Substitutions in a nanobody against a Clan AA aspartic protease

The target was a Clan AA aspartic protease from the TACK group.

Target sequence: MSCSESYDEARRPPAPKVAAELENPVTGRGLKTALYLDTGFDGTILLTSDLWEKLELGLAELDEDVYALHGGYLPVRLTPALARVSICGAWRGLVKVYLHPLARRALLGRGIVNRLYAYLAGPEGRLVVSRAPLGPGGPPGARNKCQKPGV

Starting nanobody: QVQLVETGGGLVQAGGSLRLSCAASGRTSSPSIMAWFRQAPGTEREFVALIIKTGAAIYADSVKGRFVISRDNDKNMAYLQMNSLKSEDTAIYYCGATLWLDIDEDNPEADIEYWGQGTQVTVSS

This is the structural model for those sequences.
Amino acid sequence: MSCSESYDEARRPPAPKVAAELENPVTGRGLKTALYLDTGFDGTILLTSDLWEKLELGLAELDEDVYALHGGYLPVRLTPALARVSICGAWRGLVKVYLHPLARRALLGRGIVNRLYAYLAGPEGRLVVSRAPLGPGGPPGARNKCQKPGV
Amino acid sequence: QVQLVETGGGLVQAGGSLRLSCAASGRTSSPSIMAWFRQAPGTEREFVALIIKTGAAIYADSVKGRFVISRDNDKNMAYLQMNSLKSEDTAIYYCGATLWLDIDEDNPEADIEYWGQGTQVTVSS
């Protein structure tokens, strides 16, 4: 299974994102949101306070000490919880997710990205994710030869 | 390293009940996830149920409402209470475990790190 998603054009520069459905496995509370691809995040999913509250994830909270650096220098405690997730129909799982109290956007990190074949078609402003390997030359419309960047 | 030992298998009549137990031992505390899988002759091993440390559980559709998974974190035990047994439930039941919480729901078997040897459950007509 695969999906293709447009970048968020409201950001500068535009940012790759995917649609996700999240569910609290304790209460059944669910919602749909966008997750922004961030391979610099070594967890699965990073959540904002708004999404955390709407999902009631305090009821699925895990007892674990987790910290991250906000802005590269400010240590912030992350709160882990269990969530059921569907990444645009390409991947489904029960995963540990993390509340970052200062986060402005929800992130999709390496904990899930490493389970997918992901293709960043930056000039087209598109992110393609697939559970199965993509064919030779990548997704349709991305089979160009590598070109030299401008000087 | 985690060792898993299943007990409680046996012969039971259709409509009856049976309780399986899985004991985990080794150098780590309670596994993050404990699970049951089963394999009938001539079939692929299939997911039955899993339970995390908090007590939250996921069931295969074929057993939902009939089977109950539970665990005792202090004793490192998982249990599968099987009610309203059918002949289709005849299989070798395997306990599985992982120290990681992240489970691919479409292929949970791939995330299981440790396996028991299995216990036979036979449901007679």

All structures and outcomes described here were computed, not measured by experiment.

The first variant put I58L into the binder's CDR2, where Ile58 grazed target Arg84 and Leu94. Predicted affinity about matched that of the starting design, which was retained. Leucine only brushed Arg84, so the exchange probably mattered little at this edge of the interface.

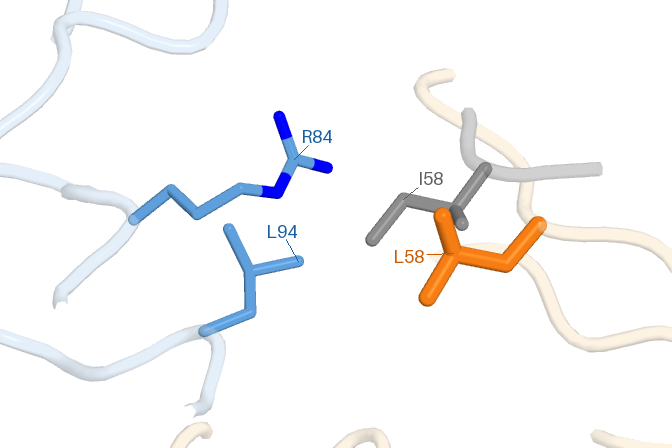
I58L beside target Arg84 and Leu94, with the old side chain gray, the new one orange and target residues blue. The close-ups each come from a single predicted structure, whose polar contacts are dashed; the text follows the consensus of the predictions, so the two can differ.

A56I replaced a CDR2 alanine that had no lasting contact with the target. It strengthened the predicted interaction and was carried forward. Isoleucine reached target Pro25, and this added nonpolar contact seemingly outweighed the loss of binder Ile52's packing against target Leu82 and binder Asp102's backbone hydrogen bond to target Arg115.

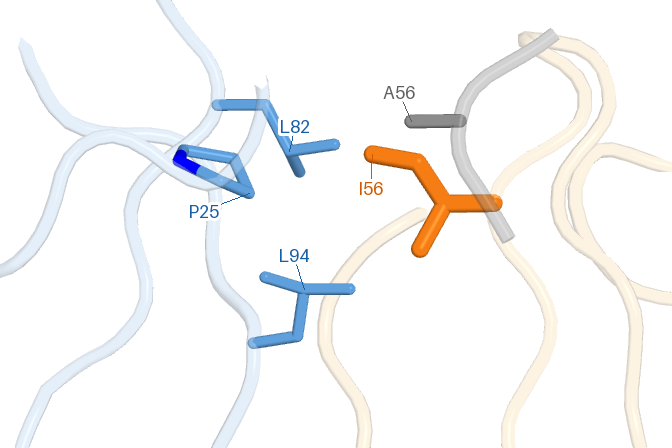
A56I with target Pro25, Leu82 and Leu94.

I58L was tried again on the A56I background, where binder Ile58 just reached target Arg84. Introducing it left predicted binding about the same, and it was not kept. Leucine skimmed target Arg84 and Leu94, and binder Ile52 regained target Leu82, apparently to little effect.

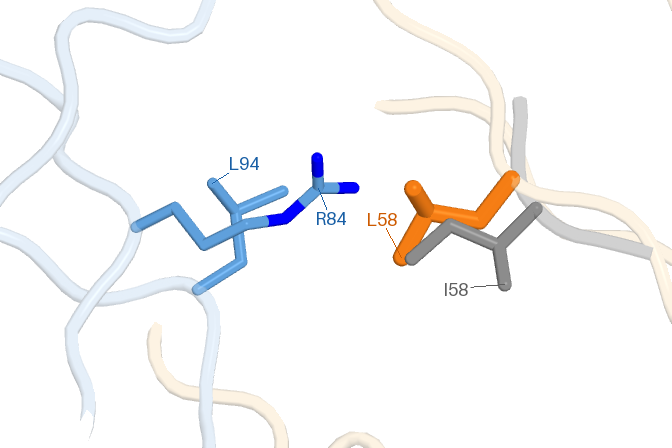
I58L on the A56I background, with target Arg84 and Leu94.

I52T shortened a CDR2 side chain that rested against target Leu94. This binder was expected to bind more avidly than the best design so far, and took its place. Threonine touched target Leu82 and Leu94 only lightly, but binder Ile56 now met Leu82, binder Ile58 met Leu94, and binder Asp102 recovered its backbone bond to target Arg115. The smaller residue may have let its neighbors settle onto the target's leucines.

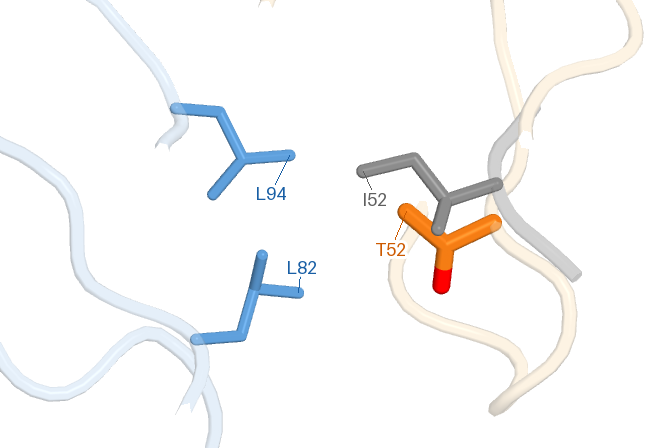
I52T with target Leu82 and Leu94.

T52K put lysine in place of that threonine, at the fringe of target Leu82 and Leu94. What we saw was far looser predicted binding, so threonine stayed. The variant could not be placed reliably on the target, leaving no contacts to read, but a long, charged side chain plausibly suited this hydrophobic patch poorly.

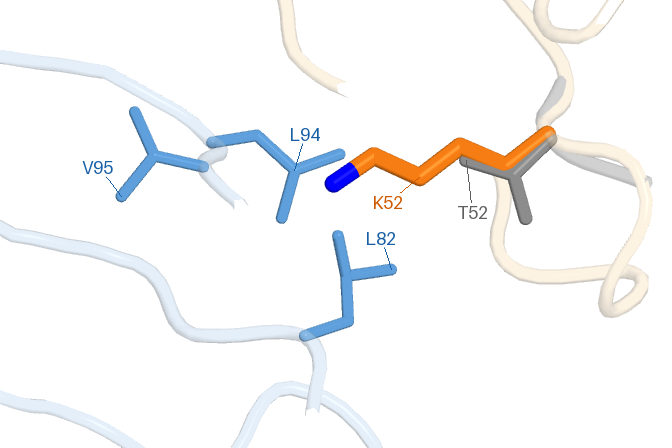
T52K laid onto the earlier design's pose, with target Leu82, Leu94 and Val95.

I56A reverted binder Ile56, which by then lay against target Pro25, Val26 and Leu82. When it was modeled, the complex was greatly destabilized, and isoleucine was retained. Alanine held no persistent contact, supporting the idea that this position needed enough nonpolar bulk to span the target's loop and strand.

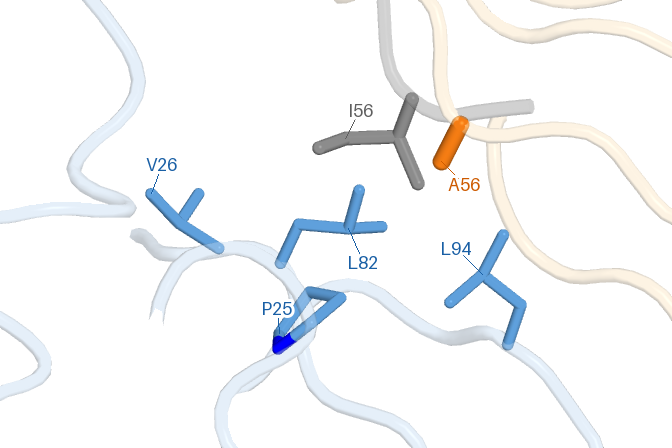
I56A with target Pro25, Val26, Leu82 and Leu94.

The next variant carried L101Y in CDR3, where leucine sat against target Leu62, Leu82 and Lys96. Predicted affinity increased, making this the best design so far. Tyrosine kept the same partners, while binder Thr52 settled against target Leu82 and binder Asp102 lost its backbone bond to target Arg115. The broad ring may have covered the leucines and the lysine's aliphatic stem more fully.

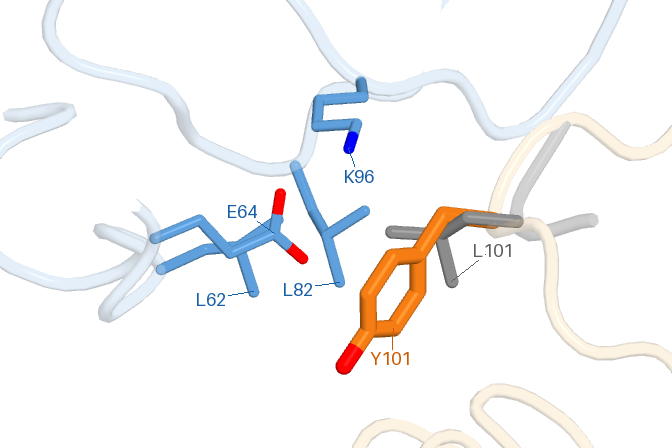
L101Y with target Leu62, Glu64, Leu82 and Lys96.

N107W replaced a CDR3 asparagine in glancing contact with target Arg131. It greatly weakened the computed interaction and was dropped. Tryptophan engaged Arg131 no more closely, and contacts shifted elsewhere: binder Thr52 and Tyr101 left target Leu82, and binder Ile56 moved from target Pro25 to Ala60. The bulky ring may have disturbed the pose while adding nothing locally.

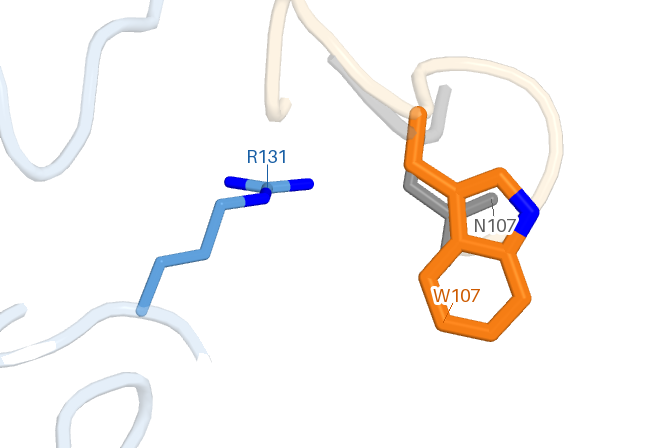
N107W with target Arg131.

I58F enlarged binder Ile58, which now leaned on target Leu94. Introducing it lowered predicted binding, so isoleucine stayed. Phenylalanine lay against both Arg84 and Leu94 of the target, so the contacts did not explain the decline. Since leucine had been tolerated earlier, the site perhaps preferred an aliphatic shape to a rigid ring.

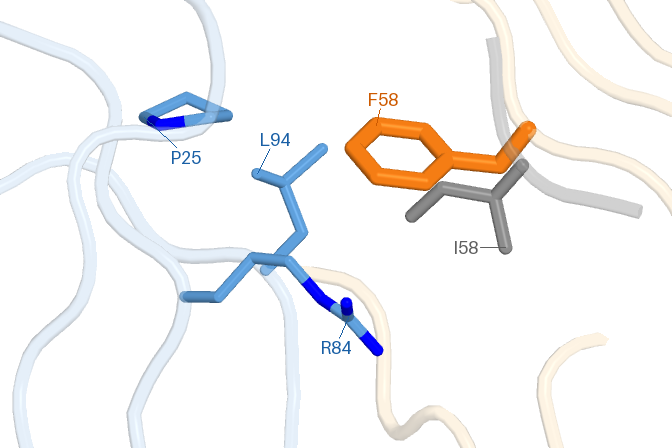
I58F with target Pro25, Arg84 and Leu94.

I103L altered a CDR3 residue whose backbone was hydrogen-bonded to that of target Leu94. The variant was expected to bind less avidly than the best design so far and was set aside. The bond survived, but binder Thr52 and Tyr101 lost target Leu82 and binder Ile56 lost target Pro25, as CDR2 shifted toward target Glu61, Leu62 and Asp63. Isoleucine's beta branching favors an extended backbone and may have helped hold CDR3 along the target strand.

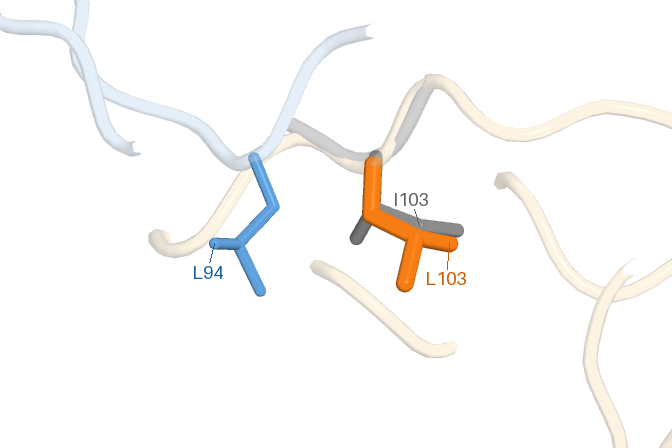
I103L with target Leu94.

D102K reversed the charge of binder Asp102, which touched target Val95 and hydrogen-bonded to the backbone of target Lys96. The prediction was looser binding, and aspartate was kept. Lysine lay against target Trp91, Val95 and Arg115, but lost the hydrogen bond and brought its positive charge close to the arginine. Both probably hurt, as may the accompanying loss of packing at target Pro25 and Leu82.

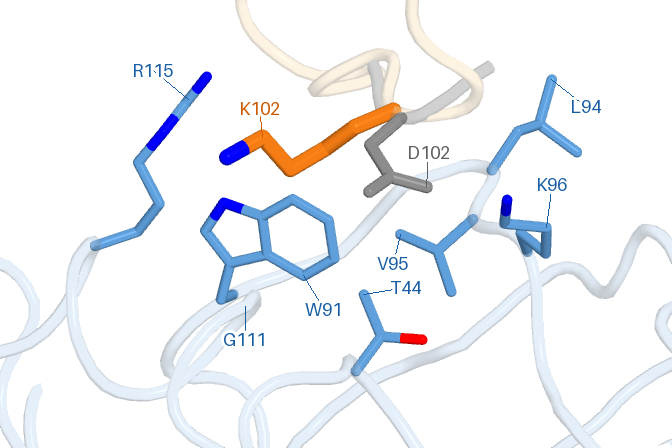
D102K with target Trp91, Val95, Lys96 and Arg115 among the surrounding residues.

Y101K exchanged the binder ring covering target Leu62, Leu82 and Lys96 for lysine. The modeled complex was strongly destabilized, and the substitution was rejected. Lysine found no stable partner, and binder Ile56 lost target Leu82. A positive charge was presumably unwelcome beside leucines and another lysine.

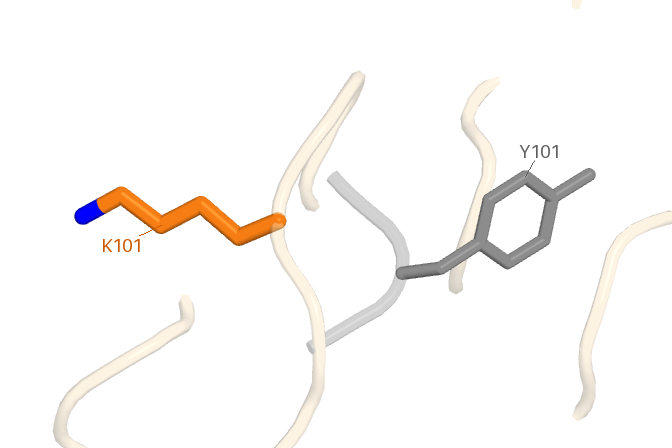
Y101K with the old binder laid onto the new pose and no target residue near enough to draw.

Another variant placed I103Y at the binder position paired with the backbone of target Leu94. Predicted affinity fell far below that of the best design so far, so isoleucine remained. Tyrosine preserved the bond and added packing against Leu94, yet binder Thr52 and Ile56 came off target Leu82, and Ile56 off target Pro25. As with leucine, losing beta branching may have altered how the binder sat, with the extra bulk compounding the problem.

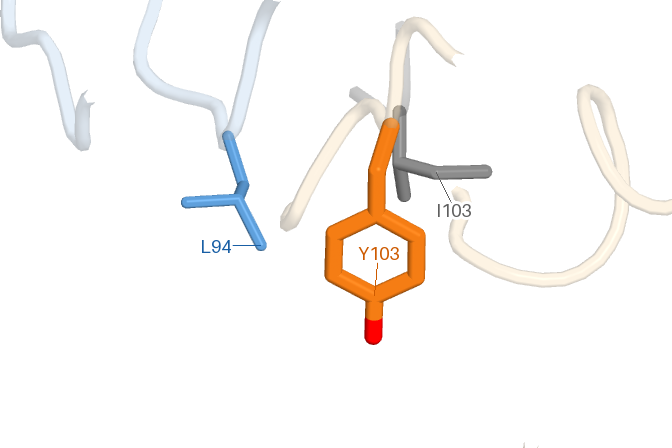
I103Y with target Leu94.

D104N neutralized binder Asp104, which rested on and hydrogen-bonded to target Trp91 and formed a salt bridge with target Arg131. It sharply weakened the predicted interaction and was discarded. Asparagine kept only the packing against Trp91. Because these side chains are nearly the same size, the result pointed to the carboxylate itself.

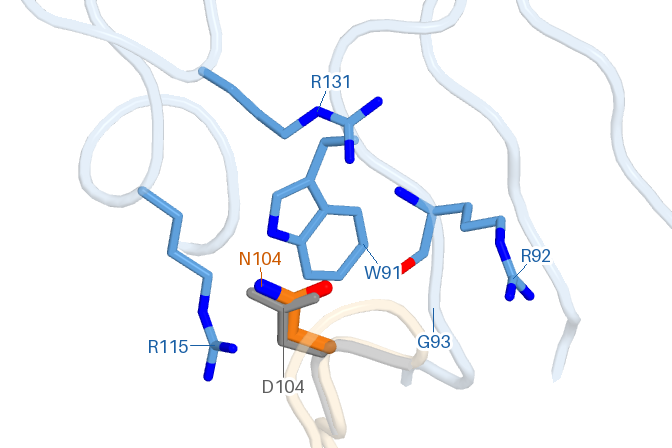
D104N with target Trp91, Arg92, Gly93, Arg115 and Arg131.

D104S offered a small hydroxyl side chain in place of the same aspartate, the partner of target Trp91 and Arg131. Introducing it greatly lowered predicted binding, and aspartate again stayed. Serine still touched Trp91 but made neither the hydrogen bond nor the salt bridge, and packing was also lost at target Pro25 and Leu82. Polarity without charge seemed insufficient here.

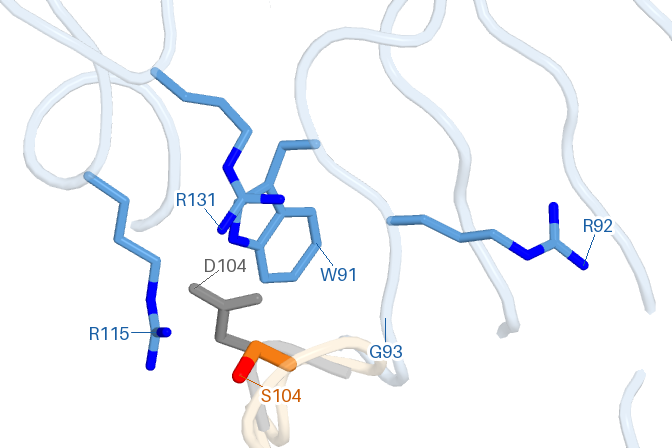
D104S with target Trp91, Arg92, Gly93, Arg115 and Arg131.

D111L replaced the CDR3 aspartate that formed a salt bridge with target Arg115. This binder was expected to bind far less avidly than the best design so far and was not pursued. No dependable pose emerged, so the cause was uncertain, although leucine could not have supplied the charge pairing.

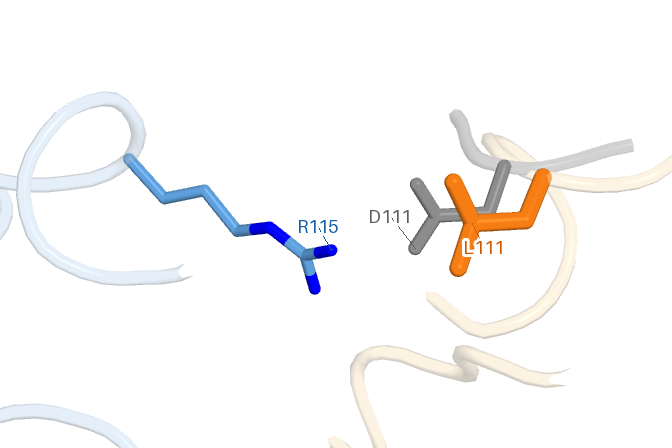
D111L with target Arg115.

Y101I put a branched aliphatic residue where the binder's tyrosine met target Leu62, Leu82 and Lys96. We saw looser binding in the prediction, so tyrosine was retained. Isoleucine held Leu82 and Lys96 but missed Leu62. Together with the leucine and lysine results, this suggested that both nonpolar surface and reach mattered.

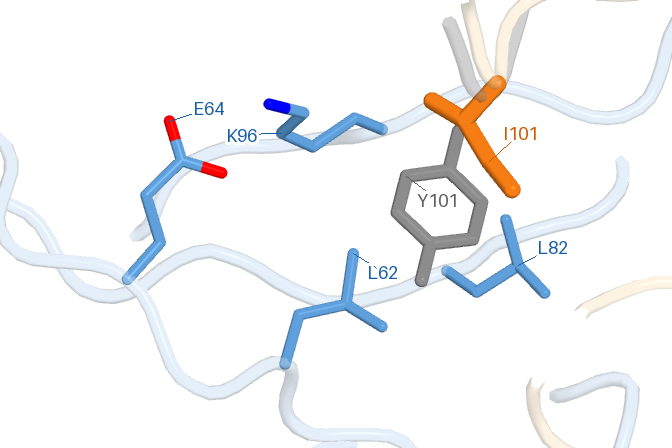
Y101I with target Leu62, Glu64, Leu82 and Lys96.

E105D shortened binder Glu105, which formed salt bridges with target Arg84 and Arg92, paired its backbone with that of Arg92, and lay against Arg92 and the adjacent Gly93. When it was modeled, the complex was destabilized, and glutamate stayed. Locally only the salt bridge to Arg92 disappeared, though packing was also lost at target Pro25 and Leu82. Glutamate's extra methylene probably let it reach both arginines.

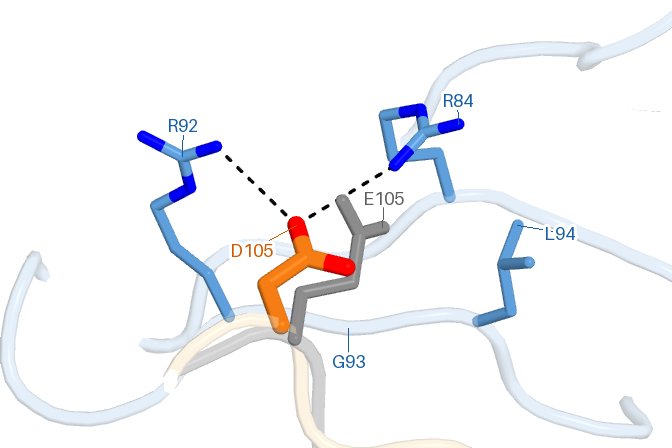
E105D with target Arg84, Arg92, Gly93 and Leu94.

The best design overall combined I52T, A56I and L101Y. It was predicted to bind far better than the starting nanobody, with a confidently modeled interface.

Final sequence: QVQLVETGGGLVQAGGSLRLSCAASGRTSSPSIMAWFRQAPGTEREFVALITKTGIAIYADSVKGRFVISRDNDKNMAYLQMNSLKSEDTAIYYCGATLWYDIDEDNPEADIEYWGQGTQVTVSS

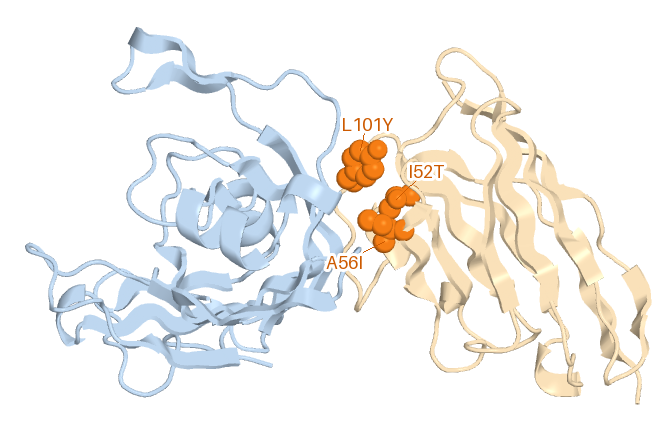
The whole final complex, with the target pale blue, the binder pale orange and side chains that differ from the start as orange spheres.

The predictions favored an acidic CDR3 laid along the target strand from Trp91 to Lys96. Binder Asp104 paired with target Arg131, Glu105 with target Arg84 and Arg92, and Asp111 with target Arg115, while binder Asp102 bonded to the backbone of target Lys96. Binder Asp106 also paired with target Arg92 and Arg131, but was never varied. At binder position 103, beta-branched isoleucine was preferred to leucine or tyrosine.

Against the target's hydrophobic patch of Pro25, Val26, Leu62, Leu82 and Leu94, the predictions favored a binder with a broad tyrosine ring at 101, isoleucine at 56, a small threonine at 52 and a medium aliphatic residue at 58. They disfavored lysine at 52, 101 or 102, aromatic bulk at 58, 103 or 107, removing the charge at 104 or 111, and shortening the acid at 105. New contacts gave no net predicted benefit when they came with lost packing at both Pro25 and Leu82 of the target.